Substitutions in a nanobody against a bacterial peptidoglycan domain-containing protein

The target is a predicted peptidoglycan domain-containing protein from bacteria: MVETIIDDIIRREGNFINHPNDRGGPTKYGITAKTLGGWLHLGRLATSEEVAVLTEAEAREIYRHQYIVEPGFDAITHPALQALLVDSGVHSDPRTAVHWLQTALSVVADGVIGPKTLAAIAATDQNKLYRKVLAARVRHLGRLITNDPKQSVFAAGWMNRMAEFVEGTV

The starting binder is a nanobody, numbered sequentially like the target: QVQLQESGGGLVQAGGSLRLSCAASGNTSSIIYMGWYRQAPGKEREFVAGIYRTVPNYADSVKGRFTISRDNAKNTVYLQMNSLKPEDTAVYYCAAKLRAERPVYWGQGTQVTVSS

Predicted starting complex, target first:
């Protein structure tokens, strides 16, 4: 269920955060100043004051529209694969998650879920597809740390998040 | 869905004032954001001022000169524009964002012309 996926995302992303050392700026429910600014069509980053008044109900709508419906993940019927793709889109970005999916399917990786991508999903063992996408995500996180060692401060959190998807496989 | 109707544009001398209004109709109880944007000829549409829930914000170029306000009883947002400059000349558009809908809704625009 999409709502359960959103519940898990909000749990992983936590409360309002505006740390001096967080170069991403203020966040609430995992929604960044950039995401909120885009959602409201501000033409700028949202301010800390604007992020602070974001409600959970609004955050759920942002996740539903921008991270589930717009990328086409609502068309994924395998629940574990859907959850993995949505979380990957939130954590990295939806286009990257779709690229991993399409690469695992050996179809053109244009970052857009269209009829050819959906047909390929339906024609494959979706448990195996899930493991391939998860593997791509793990390799990506490893490369982020290697290419920018400052990212190592997130390594434990990233690995714990990946472990949840390993434990959730069928 | 909402419909937005701007009014209050016109011709004004530099240093003068205008007040723009944007009346919303339709599903107005779901509106979480209303804002003003402007587009000068040959330029992209740019943010001027907005109000998200109760939090107003302004582009740097208009801070101290423009004030956004909202009358919930009339489902109307206002833009009071003072100390107008020729560079404020543009078509001004009202925008609204609803809580549960993806699209941003736009008005038809109203022309503001500031003569020197």
């Amino acid at each position: 269920m999409v709502e359960t996926i959103i519940d898990d995302i909000i749990r992983r992303e936590g409360n309002f955060i505006n740390h001096p050392n967080d170069r991403g700026g203020p966040t609430k429910y995992g929604i960044t100043a950039k995401t909120l600014g885009g959602w409201l069509h501000l033409g700028r980053l949202a301010t800390s004051e604007e992020v602070a008044v974001l409600t959970e109900a609004e955050a759920r709508e942002i996740y539903r529209h921008q991270y589930i419906v717009e990328p086409g993940f609502d068309a994924i019927t395998h629940p574990a694969l859907q959850a993995l793709l949505v979380d990957s889109g939130v954590h990295s970005d939806p286009r990257t998650a779709v690229h991993w999916l399409q690469t695992a399917l050996s179809v053109v990786a244009d970052g857009v879920i269209g009829p050819k991508t959906l047909a390929a999903i339906a024609a494959t063992d979706q448990n195996k597809l899930y493991r391939k996408v998860l593997a791509a995500r793990v390799r990506h996180l490893g490369r982020l740390i290697t290419n920018d060692p400052k990212q190592s401060v997130f390594a434990a959190g990233w690995m714990n998040r990946m472990a949840e998807f390993v434990e959730g496989t069928v | 869905q909402v419909q937005l109707q701007e009014s209050g544009g016109g011709l004004v001398q530099a240093g003068g004032s205008l007040r723009l209004s944007c009346a919303a109709s339709g599903n107005t109880s779901s509106i979480i954001y209303m804002g003003w944007y402007r587009q000068a000829p040959g330029k992209e549409r740019e943010f001027v001022a907005g109000i998200y829930r109760t939090v107003p914000n302004y582009a740097d170029s208009v801070k101290g000169r423009f004030t956004i306000s909202r009358d919930n009883a009339k489902n109307t947002v206002y833009l009071q524009m003072n100390s107008l400059k020729p560079e404020d000349t543009a078509v001004y558009y009202c925008a609204a964002k609803l809580r549960a809908e993806r699209p941003v809704y736009w008005g038809q625009g109203t022309q503001v012309t500031v003569s020197s």

All structures and outcomes here are computed, and none has been measured in an experiment.

Trial 1 makes Y52→W + R53→T + V55→H in the binder's CDR2. Y52 lies against target L36, L40, E50 and V53 and hydrogen-bonds to E58. R53 touches target V53 and forms a salt bridge with E58, while V55 meets target E49, E50 and V53. Would the variant bind any differently from the starting design?

Result: Yes, much more weakly, by prediction. No reliable pose emerges, so the new contacts are unknown. Losing both polar links to target E58 is a plausible cause. The starting design remains the running best.

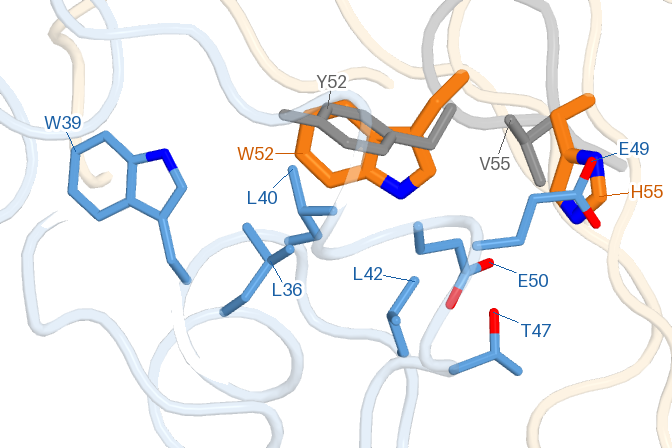
Y52→W and V55→H overlaid on the earlier pose near target L36, L40, E49 and E50, with old side chains gray, new ones orange and target residues blue. The close-ups each come from a single predicted structure, whose polar contacts are dashed; the text counts only contacts that most of the models share.

Trial 2 makes I32→F + K97→R + R102→K. Binder I32 touches target L40 and E58, K97 rests on target W39 and L40, and R102 pairs its charge with target E70. Is the variant likely to gain or lose affinity?

Result: Likely to lose a great deal. The binder cannot be placed with confidence. Both positive charges survive, so shape may be the problem, perhaps crowding around target L40.

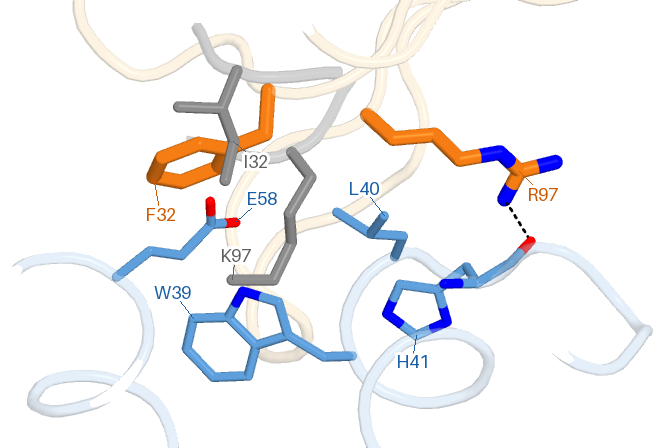
I32→F and K97→R beside target W39, L40, H41 and E58.

Trial 3 makes V55→P + N57→P. Binder V55 sits against target E49, E50 and V53, and N57 against target R44. Will the prolines let the binder engage the target more strongly?

Result: No, predicted binding is far weaker, with no dependable pose. Proline restricts the backbone and removes its amide hydrogen, so two close together may distort CDR2.

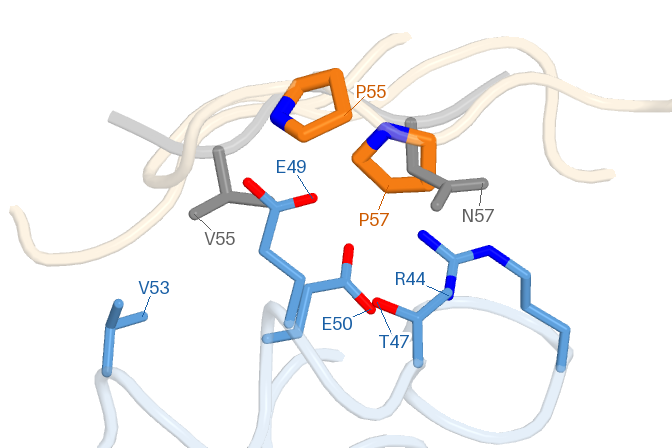
V55→P and N57→P overlaid on the earlier pose near target R44, E49, E50 and V53.

Trial 4 makes Y52→N + N57→R. Binder Y52 covers target L36, L40 and V53 and bonds to E58, while N57 touches target R44. What is the expected binding outcome?

Result: Probably greatly diminished binding. The geometry is unresolved, but asparagine seems too small to cover that nonpolar patch, and arginine could repel target R44.

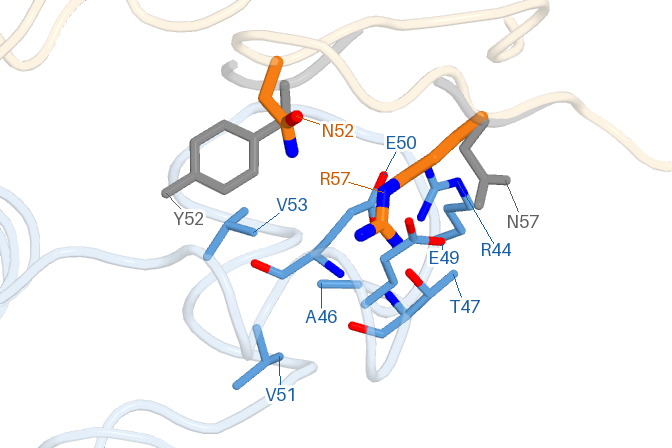
Y52→N and N57→R overlaid on the earlier pose near target R44, E50 and V53.

Trial 5 makes Y33→D + Y52→N + E101→N. Binder Y33 leans on target L40 and L42, Y52 on the adjoining patch around target L36 and V53, and E101 only grazes target W39. Is binding enhanced?

Result: No, it is predicted to fall sharply, and no convincing complex forms. Replacing both rings with short polar side chains probably leaves the target's leucines poorly covered.

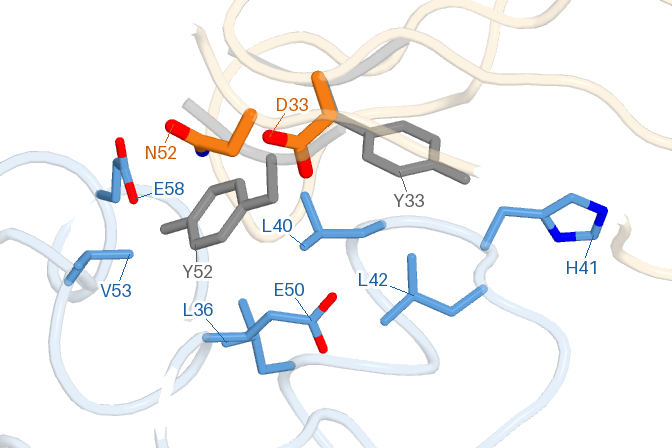
Y33→D and Y52→N overlaid on the earlier pose near target L36, L40, L42 and E58.

Trial 6 makes Y52→F + R53→Y. Both binder residues touch target V53 and hold target E58, Y52 by a hydrogen bond and R53 by a salt bridge. Would the variant bind any differently from the running best?

Result: Yes, far more weakly in the prediction, with its placement uncertain. Phenylalanine keeps the ring but lacks the hydroxyl, and tyrosine lacks arginine's charge. This suggests that the links to target E58 matter, though neither is tested alone.

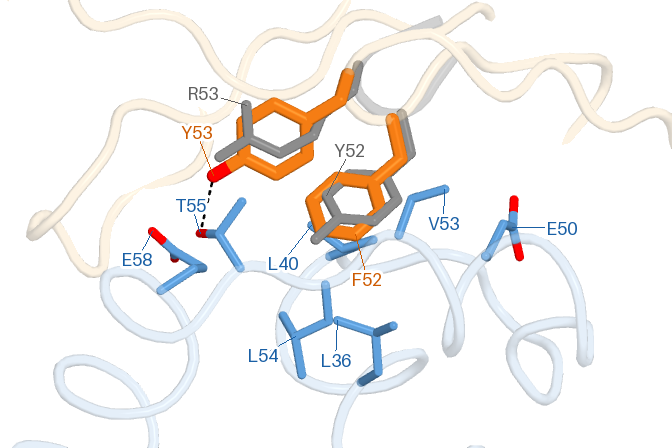
Y52→F and R53→Y beside target L40, V53, T55 and E58.

Trial 7 makes Y52→N + N57→D. Binder Y52 contacts target L36, L40, E50, V53 and E58, and N57 lies against target R44. Is affinity likely to rise or fall?

Result: Likely to fall steeply, and no trustworthy pose is found. Asparagine at binder position 52 fares badly with either charge at 57, which points to the missing tyrosine without clearing the other substitution.

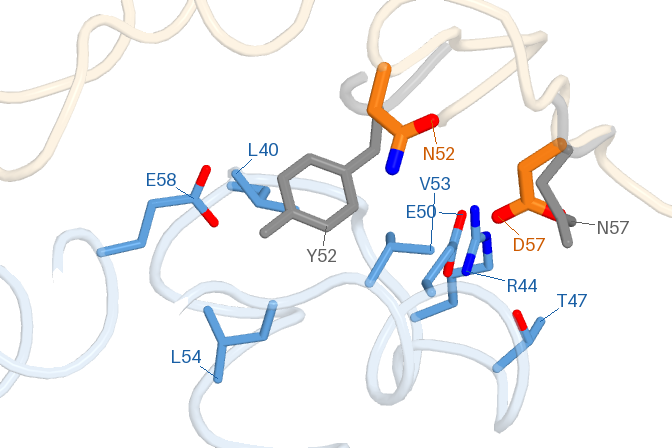
Y52→N and N57→D overlaid on the earlier pose near target L40, R44, E50 and E58.

Trial 8 makes Y52→T + N57→P + R99→V. Binder Y52 and R99 both contact target E58, the tyrosine also covering L36 and L40, and N57 meets target R44. Will the binder engage more strongly?

Result: No, much less strongly, as modelled. Its contacts cannot be assigned. Threonine has a hydroxyl but probably lacks the reach to replace tyrosine, and proline may strain CDR2.

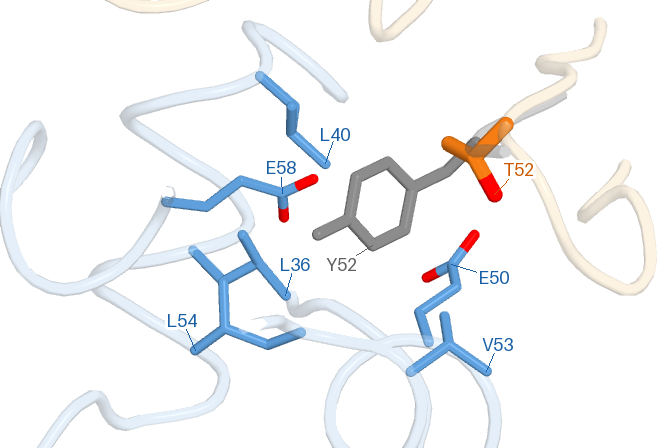
Y52→T overlaid on the earlier pose near target L36, L40, V53 and E58.

Trial 9 makes Y52→H + R102→L. Binder Y52 joins the leucine patch to target E58, and R102 forms a salt bridge with target E70. What binding outcome is expected?

Result: Probably much poorer binding, without a settled pose. Histidine's smaller, more polar ring may suit the leucines poorly. The effect of removing the salt bridge cannot be separated out.

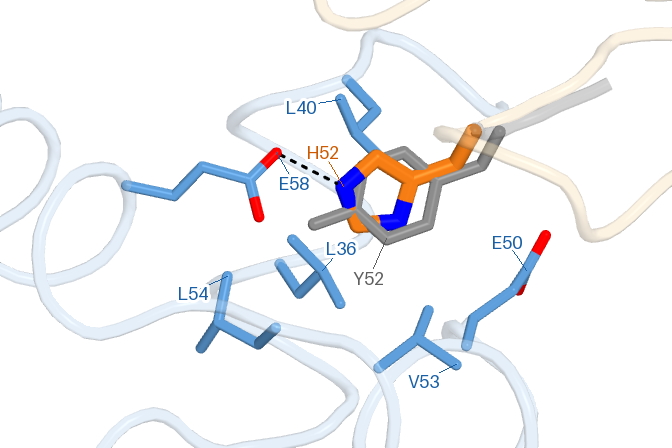
Y52→H beside target L36, L40, E50, V53 and E58.

Trial 10 makes Y33→R + Y52→M + A100→S. Binder Y33 touches target L40 and L42, Y52 shares L40 and bonds to target E58, and A100 meets target E61. Does this enhance binding?

Result: No, computed binding is greatly diminished and the arrangement is unclear. Methionine is nonpolar but cannot donate tyrosine's hydrogen bond, and arginine would bring charge to the leucines. Either could be costly.

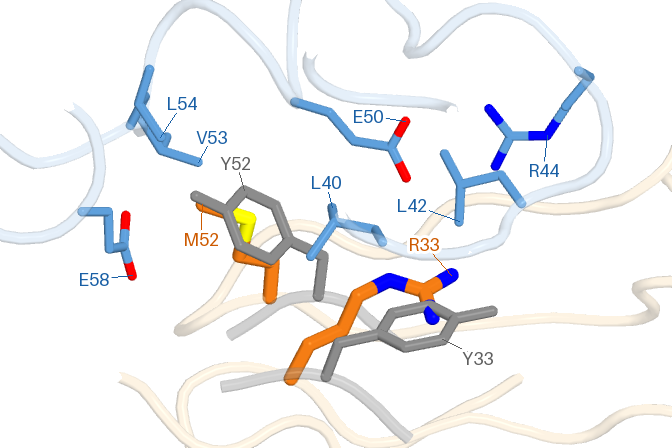
Y33→R and Y52→M beside target L40, L42, R44 and E58.

Trial 11 makes R53→I + N57→Q + R102→M. Binder R53 and R102 form salt bridges with target E58 and E70 respectively, and N57 touches target R44. Would binding differ from that of the running best?

Result: Yes, it is predicted to be far weaker, with no reliable structure to inspect. Keeping binder Y52 is evidently not enough. The charge at 53 or the shorter amide at 57 may also be needed.

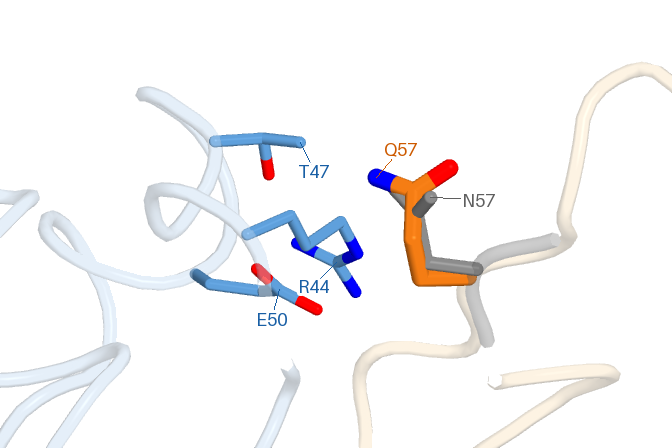
N57→Q beside target R44, T47 and E50.

Trial 12 makes R99→L + E101→F in CDR3. Binder R99 lies against target E58 without a salt bridge, and E101 just brushes target W39. Is the variant likely to gain or lose affinity?

Result: Likely to gain affinity, and it becomes the running best. Binder L99 contacts target A57, E58 and E61, while F101 meets target W39 and H65. Broader packing along these helices may explain the gain, though neither substitution can be credited alone.

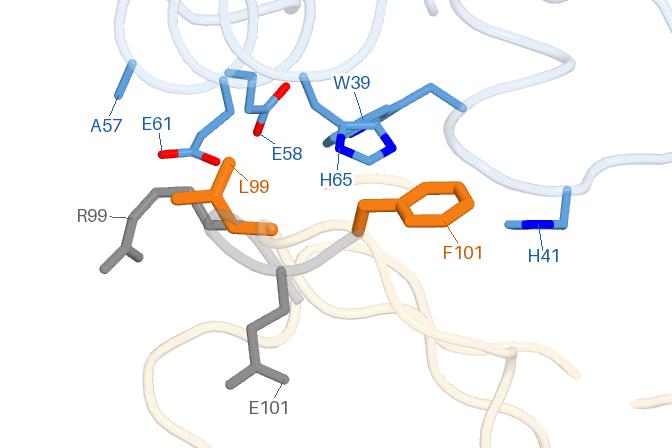
R99→L and E101→F beside target W39, A57, E58, E61 and H65.

Trial 13 adds I32→H + V55→K + N57→D to that design. Binder I32 touches target L40 and E58, V55 touches target E49, E50 and V53, and N57 touches target R44. Will the binder engage more strongly?

Result: No, it is expected to engage far less strongly, and no firm pose emerges. The new charges look complementary to target E49, E50 and R44, but may not repay the loss of compact nonpolar packing. Aspartate could also repel target E50.

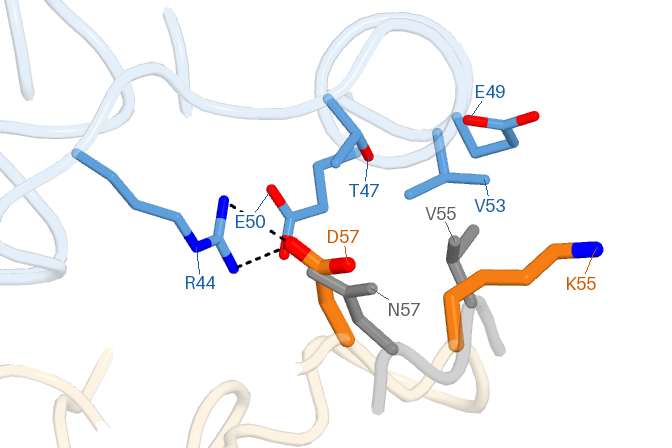
V55→K and N57→D beside target R44, E49, E50 and V53.

Trial 14 makes A100→Y + P103→S + V104→A. In the running best, binder A100 only grazes target E61, P103 has no lasting contact, and V104 rests on target H41. What is the expected binding outcome?

Result: Probably improved binding, and all three substitutions are carried forward. Binder Y100 lies against target E61, S103 brushes target H41, and A104 still contacts H41. The backbone of binder R102 also gains a hydrogen bond to that histidine. The added ring and a resettled CDR3 may both contribute.

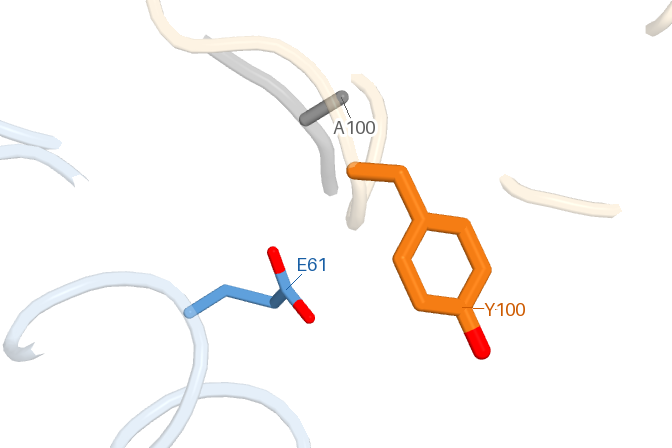
A100→Y beside target E61.

Trial 15 makes P56→I + F101→E + R102→P. Binder P56 has no persistent contact, and F101 now only skims target W39. R102 touches target W39 and H65, hydrogen-bonds to Q66, forms a salt bridge with E70 and bonds through its backbone to H41. Is binding enhanced?

Result: Yes, predicted binding is enhanced, giving a new running best. Binder P102 gives up target Q66 and E70 but keeps W39, H65 and the backbone bond to H41. Binder I56 makes no lasting contact, and E101 only grazes target W39.

Elsewhere, binder Y37 gains packing and a hydrogen bond to the backbone at target L42, N57 gains a hydrogen bond to target E50, and R53 loses one to target T55. Proline may hold CDR3 in a useful shape, while the contacts do not explain any role for I56. The E70 salt bridge appears dispensable in this setting.

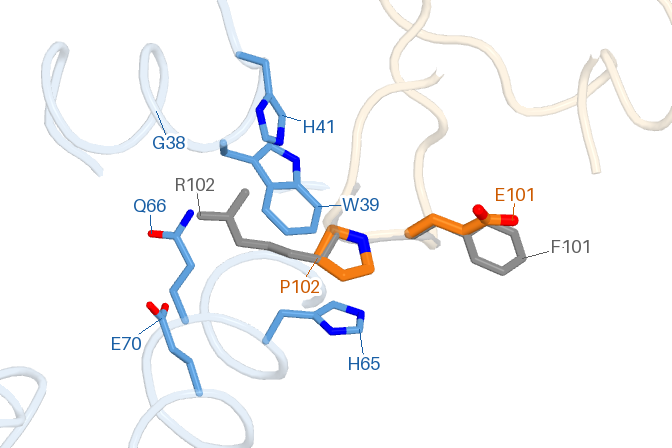
F101→E and R102→P beside target W39, H41, H65, Q66 and E70.

The best design overall, predicted to bind far better than the start, carries P56→I + R99→L + A100→Y + R102→P + P103→S + V104→A: QVQLQESGGGLVQAGGSLRLSCAASGNTSSIIYMGWYRQAPGKEREFVAGIYRTVINYADSVKGRFTISRDNAKNTVYLQMNSLKPEDTAVYYCAAKLLYEPSAYWGQGTQVTVSS

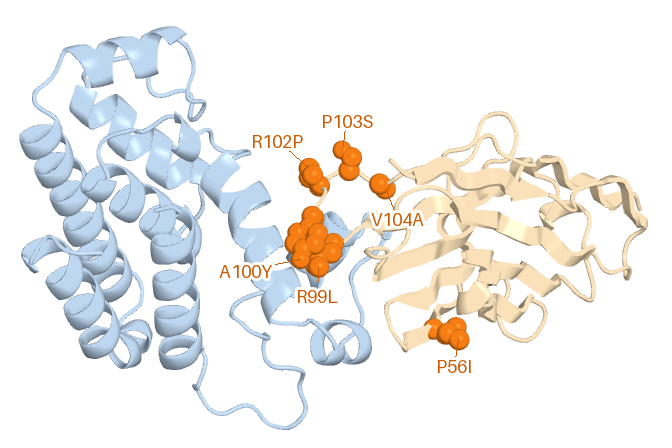
The whole final complex, with the target pale blue, the binder pale orange and side chains that differ from the start as orange spheres.

The predictions favor a binder that covers target L36, L40, L42 and V53 while supplying polar partners for E58. In CDR2, that means tyrosine at 52 for its ring and hydroxyl, arginine at 53 for the salt bridge, compact valine at 55, and a short neutral amide at 57 between target R44 and E50. Binder I32 and Y33 add nonpolar cover, K97 lies along target W39, L40 and H41, and framework Y37 bonds to the backbone of target H41 and L42.

In CDR3, they favor leucine at 99 and tyrosine at 100 against the helix bearing target E61, proline at 102 against target W39 and H65, and a small side chain at 104 beside target H41. Binder position 101 need not be aromatic. The changes to avoid are those that strip the tyrosines, remove the partners of target E58, or put proline or charge at binder positions 55 and 57. Because every trial combines substitutions, these preferences for individual positions remain inferences.